The target is the thiamine biosynthesis protein ThiS from Thermodesulfobacteriota.

Target sequence: MVIVNFRLSEIGRVVISLNDPEKWETLVQRCAARSAIELGTILAVRRGRLLQGDDLVADGDEIEVFPALSGG

Starting nanobody, numbered sequentially along the chain as the target is: QVQLVESGGGLVQAGGSLRLSCAASGRTFSIEQTGWFRQAPGKEREFVAAIARSDGSTYYADSVKGRFTISRDNAKNTVYLQMNSLKPEDTAVYYCAADDIYIGTTRESAFQYWGQGTQVTVSS

Co-folded model of the target and the binder:
Amino acid sequence: MVIVNFRLSEIGRVVISLNDPEKWETLVQRCAARSAIELGTILAVRRGRLLQGDDLVADGDEIEVFPALSGG
Amino acid sequence: QVQLVESGGGLVQAGGSLRLSCAASGRTFSIEQTGWFRQAPGKEREFVAAIARSDGSTYYADSVKGRFTISRDNAKNTVYLQMNSLKPEDTAVYYCAADDIYIGTTRESAFQYWGQGTQVTVSS
Repeated sequence: MVIVNFRLSEIGRVVISLNDPEKWETLVQRCAARSAIELGTILAVRRGRLLQGDDLVADGDEIEVFPALSGG
Repeated sequence: QVQLVESGGGLVQAGGSLRLSCAASGRTFSIEQTGWFRQAPGKEREFVAAIARSDGSTYYADSVKGRFTISRDNAKNTVYLQMNSLKPEDTAVYYCAADDIYIGTTRESAFQYWGQGTQVTVSS
């Protein structure tokens, strides 16, 4: 399973089953759609490194998601 | 993909009990939450109960709390809804629903897979 912790968000902790690796941008949008909560700009961290939209997420990953401050 | 089949519906007297079953087939290992919704004639479909696969957490609508119990048998890939102290207002078509994401919400949008429903009728 994959764990995504949406910090400072009503979404909270999300558990996802993946058979095959999935792009982070696809996975995060699926989570938002299920919650019916719009995500603003976010930062995602996996094992202490920033996660990019095209990075693959796989079973066993644990991701921390934070709201990002917009340019100001 | 996941297929869900409900069973156990029927006619029961007020105060009676029924046990609904939701049997899952297909990629059942990908299911992270399973729940029940119901729709009475002329009303919107409403949440009844749900259970998480990962930690077994359960959620209930206020209208059924204390009377209904949701449970899971992992060996059979089946989720049950035990309905006790049934009232005429519980009369509805009951739908099993499931998703590969557990978010802990009662919204229909959280559930991707749906069964065809089973009728429960509670007579006074």

All structures and binding effects described here are computed, and experiments might show otherwise.

The substitution E32P, in CDR1, yields a binder predicted to grip the target less firmly than the starting design, which serves as the current lead. E32 lies against V15, I16 and S17 on a target strand, whereas the proline variant finds no reliable binding position. Proline restricts the backbone and lacks an amide hydrogen, so it may distort the loop.

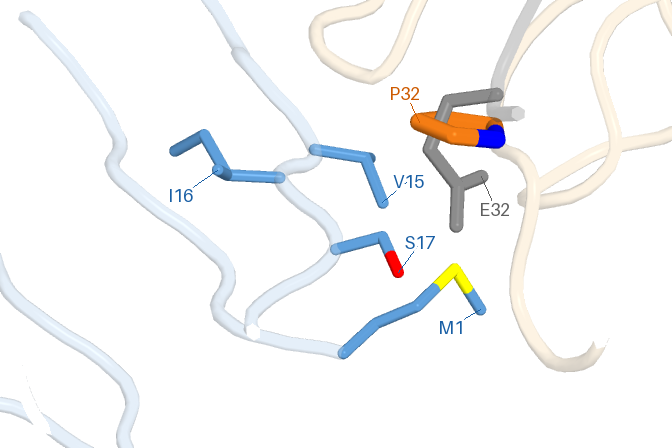
E32P beside target M1, V15, I16 and S17, with the old side chain in gray, the new one in orange and target residues in blue. In every panel, a dashed line is a polar contact in that particular model; some don't hold up in repeat predictions, and the text doesn't count them.

Judged against the current lead, S30T in CDR1 confers essentially no change in predicted binding. Serine and threonine both only graze target S17, so the added methyl group apparently has little to engage. The lead keeps its serine.

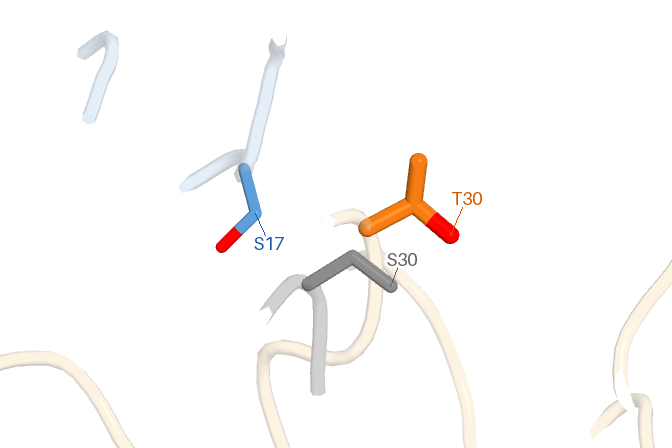
S30T shown with target S17.

The predicted affinity of the CDR3 variant D100W sinks below that of the current lead. D100 pairs its backbone with that of target S17 and forms salt bridges with R30 and R34 on the target helix. With tryptophan, the binder cannot be placed with confidence. A bulky, neutral ring is probably a poor replacement for a carboxylate between two arginines.

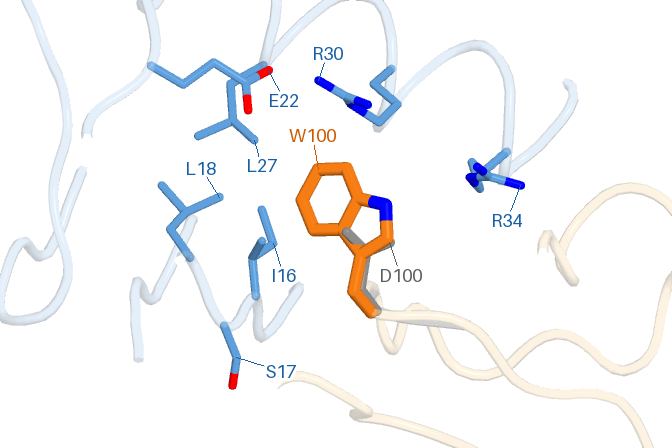
D100W among target I16, S17, L18, E22, L27, R30 and R34.

Together, D99T and D100T yield a binder expected to hold the target less firmly than the current lead. Binder D99 rests against target R34 and forms a salt bridge with it, so the pair removes both acidic partners of that arginine, along with the bridge to target R30. No dependable complex emerges. Lost charge pairing is a likely cause, although the share of each substitution is unknown.

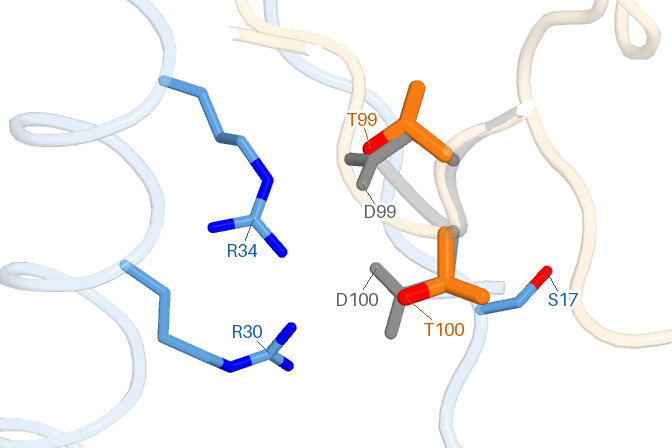
D99T and D100T, laid onto the earlier design's pose, with target S17, R30 and R34.

Relative to the current lead, A110D in CDR3 confers diminished predicted binding. A110 makes only a glancing contact with target R34, and the aspartate variant has no well-defined binding position. The contacts do not explain this, but it suggests that an acid near R34 is not helpful in every location.

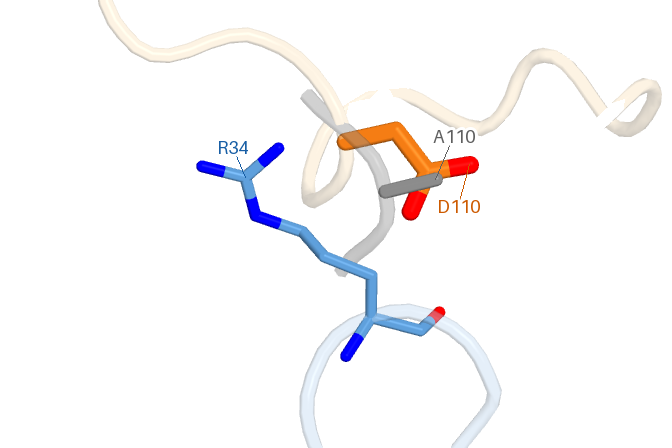
A110D shown with target R34.

The modelled affinity of the D99Q and I101Q double variant falls below that of the current lead. Besides the salt bridge from binder D99 to target R34, the lead has I101 nestled among target I16, R30, C31 and R34, where strand meets helix. The variant's placement is uncertain. Neutralizing the acid and putting a polar amide into a largely nonpolar site could each contribute.

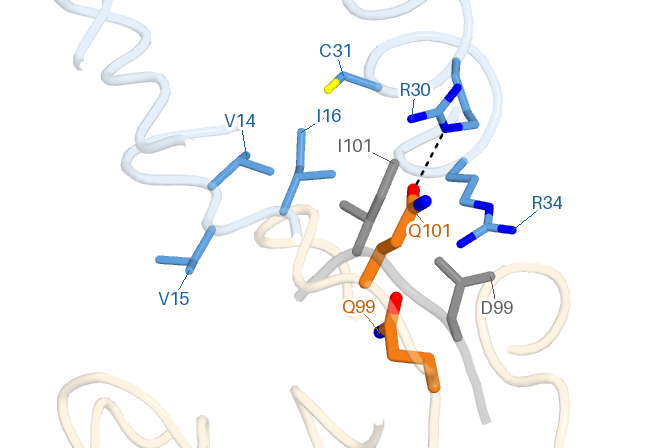
D99Q and I101Q with target V14, V15, I16, R30, C31 and R34.

Combining F29N in CDR1 with S109Q in CDR3 yields a binder predicted to grip the target more firmly than the current lead. Both positions actually loosen their own contacts. F29 lies against target N19, while N29 only brushes S17 and N19. Likewise, S109 hydrogen bonds to the backbone of target R34, which Q109 merely grazes.

Elsewhere, binder R107 gains hydrogen bonds to the backbone of target A33 and R34, and binder A110 settles against R34, although D99 no longer packs there. The benefit may thus come from CDR3 seating differently at the end of the helix. Neither substitution can be credited alone, and both enter the new lead.

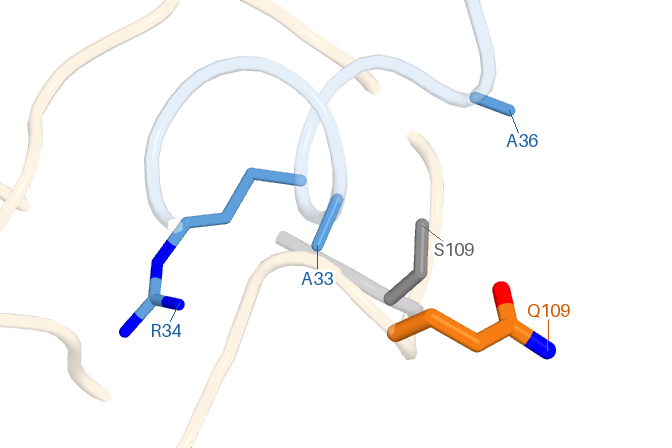
S109Q with target A33, R34 and A36.

Judged against the current lead, I101F confers weaker predicted binding. Phenylalanine keeps the isoleucine's contacts with target I16, R30, C31 and R34 and also reaches V14 and L27. Binder D99 packs against target R34 again, and binder R107 trades its hydrogen bond to the A33 backbone for one to the S35 backbone. Touching more residues does not help here, perhaps because the site suits the shape of isoleucine better than a flat ring.

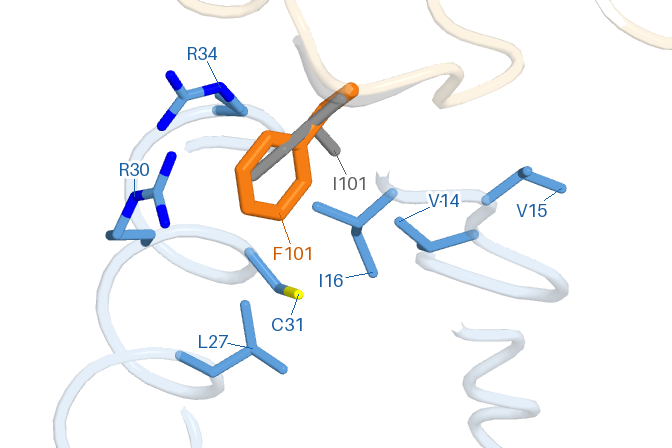
I101F among target V14, V15, I16, L27, R30, C31 and R34.

With D100S and Q109Y, predicted affinity drops below that of the current lead. S100 preserves the backbone pairing with target S17, but a single hydrogen bond to target R30 replaces the salt bridges to R30 and R34. Y109 leans on target A36, and binder D99 regains its packing on R34. Meanwhile, binder R107 loses its hydrogen bonds to the A33 and R34 backbone, and binder E32 stops packing on S17. The missing charge fits the earlier results at position 100, though the tyrosine may share responsibility.

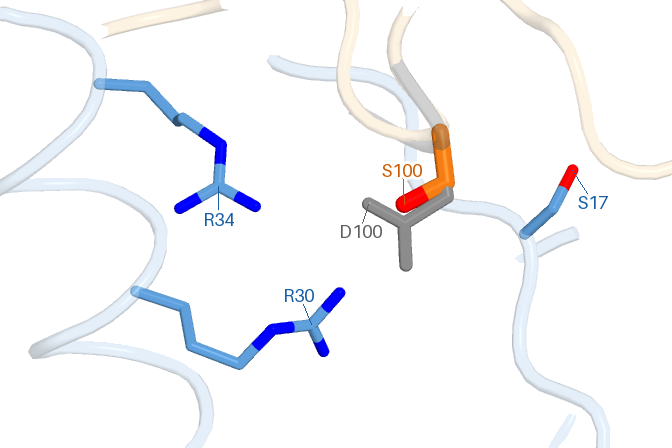
D100S with target S17, R30 and R34.

The pair I101L and Y102N yields a binder predicted to grip the target far less firmly than the current lead. Binder Y102 both lies against target V15 and hydrogen bonds to it backbone to backbone, next to the site that I101 fills. The variant reaches no convincing binding position. Leucine moves the side-chain branch and asparagine removes the aromatic surface, and either could undermine this central stretch of CDR3.

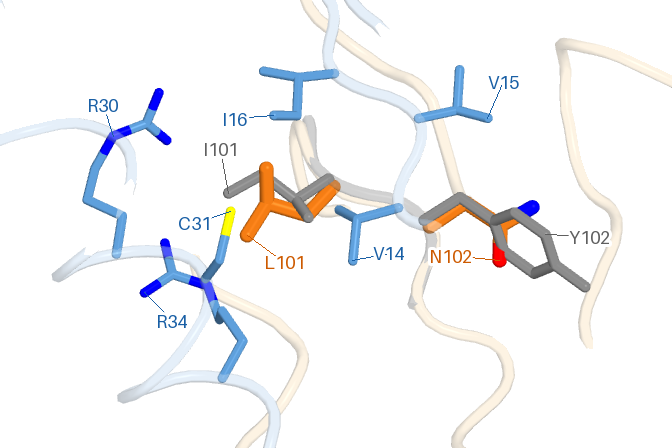
I101L and Y102N with target V14, V15, I16, R30, C31 and R34.

Measured against the current lead's prediction, E32A confers improved binding. In that lead, E32 packs against target V15 and S17 and hydrogen bonds to S17, whereas alanine only skims the two. Binder N29 gains a backbone hydrogen bond to S17 and binder S54, in CDR2, meets target M1, while R107 gives up its bond to the target A33 backbone. A small side chain may let the loops approach more closely, provided it leaves the backbone free of the constraint that proline imposes. E32A is carried forward.

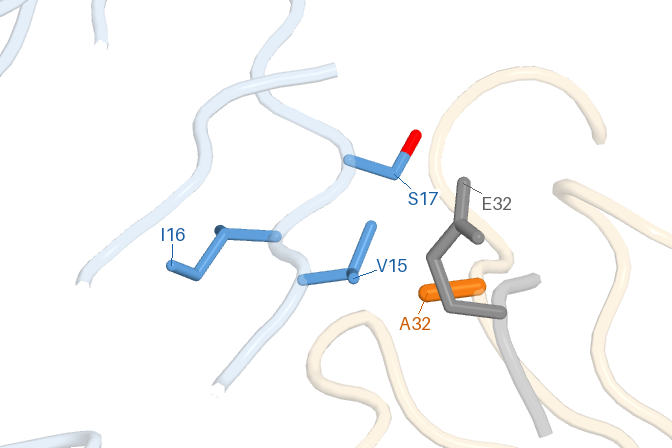
E32A beside target V15, I16 and S17.

The predicted affinity of the CDR3 variant I103N sinks far below that of the current lead. I103 sits against V14 on the target strand and R34 and S35 on the helix. With asparagine, the complex is no longer reliably defined. A short polar side chain presumably cannot reproduce the isoleucine's close nonpolar fit.

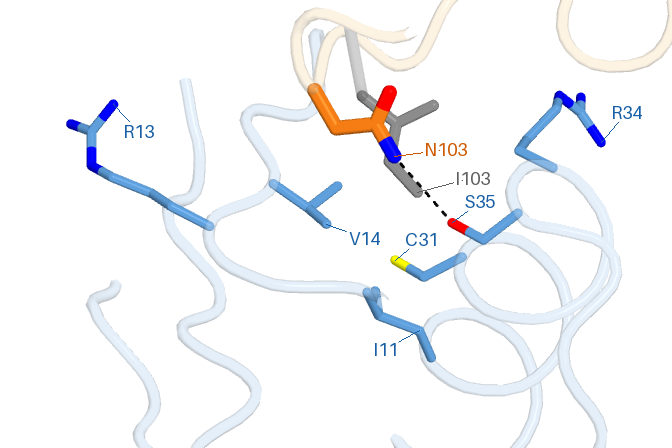
I103N among target I11, R13, V14, C31, R34 and S35.

Introducing A32M and I103M yields a binder expected to hold the target far less firmly than the current lead. M32 reaches target M1 and S17, and M103 keeps the contacts with target V14, R34 and S35 while adding C31. However, the hydrogen bonds from binder N29 to S17 and from binder R107 to the R34 backbone both disappear. Restored bulk at position 32 could undo the closer approach, or flexible methionine could fit position 103 poorly. This variant cannot separate the two.

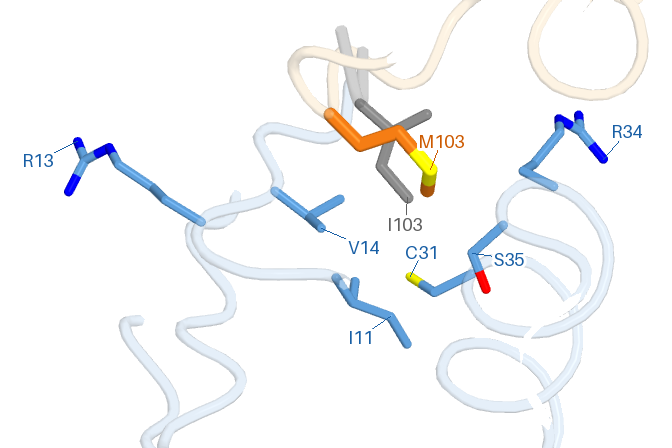
I103M among target I11, R13, V14, C31, R34 and S35.

Judged against the current lead, G104K in CDR3 confers improved predicted binding. Neither glycine nor lysine makes a lasting contact with the target, so the contacts offer no explanation. One possibility is that replacing a flexible glycine steadies the loop just after I103. The lysine joins the lead.

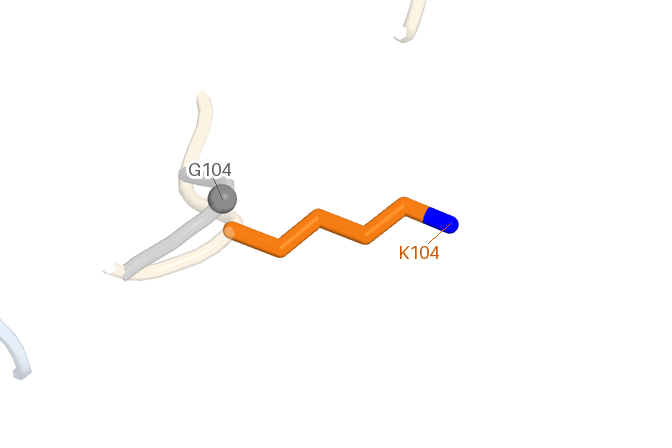
G104K, with no target residue close enough to be drawn.

The computed affinity of the D100G and Y102F double variant falls far below that of the current lead. Glycine removes the carboxylate that pairs with target R30 and R34, and may loosen the backbone that binds target S17. Phenylalanine keeps the ring that lies on target V15 but lacks the hydroxyl. No trustworthy binding position is found. The glycine is the more drastic change, but the phenylalanine is not tested alone and cannot be assumed harmless.

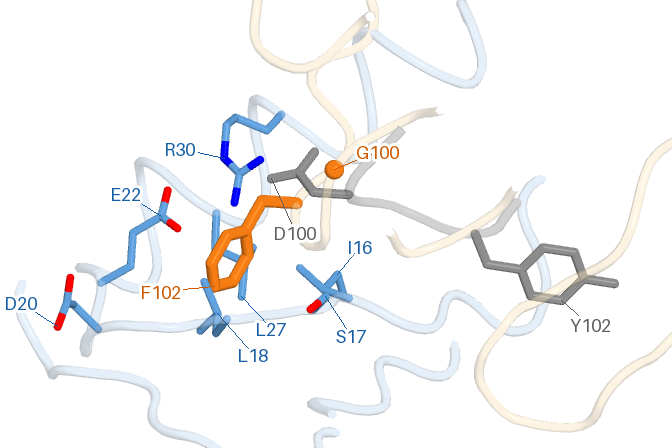
D100G and Y102F, laid onto the earlier design's pose, with target I16, S17, L18, D20, E22, L27 and R30.

Together, S30D and R107I yield a binder predicted to grip the target far less firmly than the current lead. Binder D30 forms a hydrogen bond to target N19, which the serine only grazes. R107 hydrogen bonds to the target R34 backbone and rests on A36, whereas I107 keeps no stable contact. The binder also shifts on the target, and its A110 leaves R34. Losing the arginine's hold on the helix end is a plausible cause, though an effect of the aspartate is not excluded.

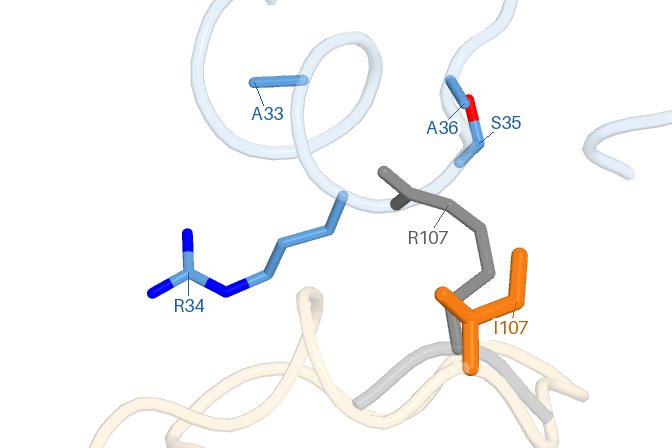
R107I with target A33, R34, S35 and A36.

Relative to the current lead, Y102R confers greatly diminished predicted binding. Tyrosine packs on target V15 and pairs with its backbone, while the arginine variant cannot be confidently positioned. Arginine could in principle make the same backbone hydrogen bond, so the side chain appears to matter. A flexible, charged group is probably a poor cover for valine.

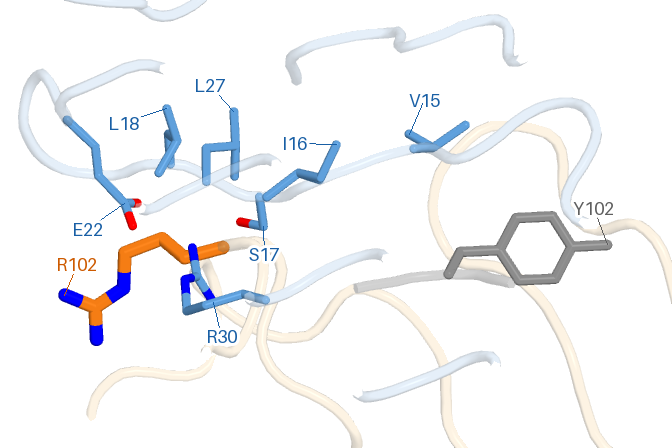
Y102R, laid onto the earlier design's pose, with target V15, I16, S17, L18, E22, L27 and R30.

The best design overall carries F29N, E32A, G104K and S109Q. It is predicted to bind far better than the starting nanobody, and its modelled interface is of moderate confidence.

Final sequence: QVQLVESGGGLVQAGGSLRLSCAASGRTNSIAQTGWFRQAPGKEREFVAAIARSDGSTYYADSVKGRFTISRDNAKNTVYLQMNSLKPEDTAVYYCAADDIYIKTTREQAFQYWGQGTQVTVSS

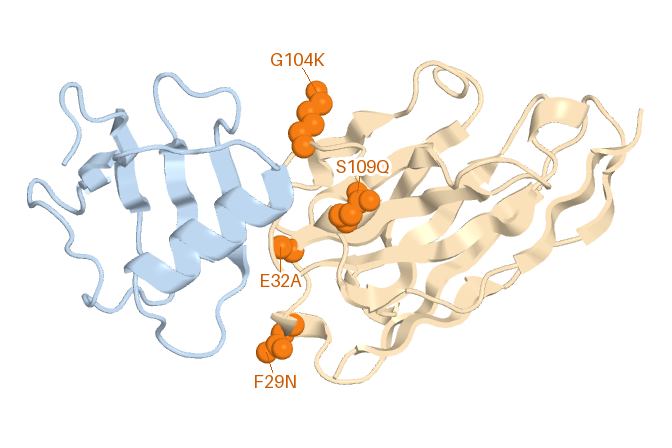
The whole final complex, with the target in pale blue, the binder in pale orange and side chains that differ from the start as orange spheres.

The predictions favor a binder whose CDR3 runs along the target's V14 to S17 strand while holding the neighboring helix. Binder positions 99 to 103 carry this interface. They call for acidic side chains at 99 and 100, both facing target R34 and the latter also R30, with the backbone of 100 and 102 paired to target S17 and V15. Isoleucine is favored at 101, between target I16 and the helix, and at 103, against V14 and S35, with tyrosine at 102 covering V15. Every variant that alters this stretch has weaker predicted binding, although several involve a second substitution.

Around that core, the models favor arginine at binder position 107 to engage the target R34 backbone and A36, and alanine at 110 against R34. In CDR1 they favor alanine at 32, with N29 making a backbone hydrogen bond to target S17, while R53 in CDR2 rests on target M1. N29 and Q109 are supported only as a pair, and K104 helps without a lasting target contact.

The predictions argue against neutralizing the two aspartates, replacing either isoleucine with a polar or larger residue, or introducing proline at 32, arginine at 102 or aspartate at 110. Added contacts alone are a poor guide, since the predicted gains all come from substitutions that touch the target lightly or not at all and leave the central CDR3 residues intact.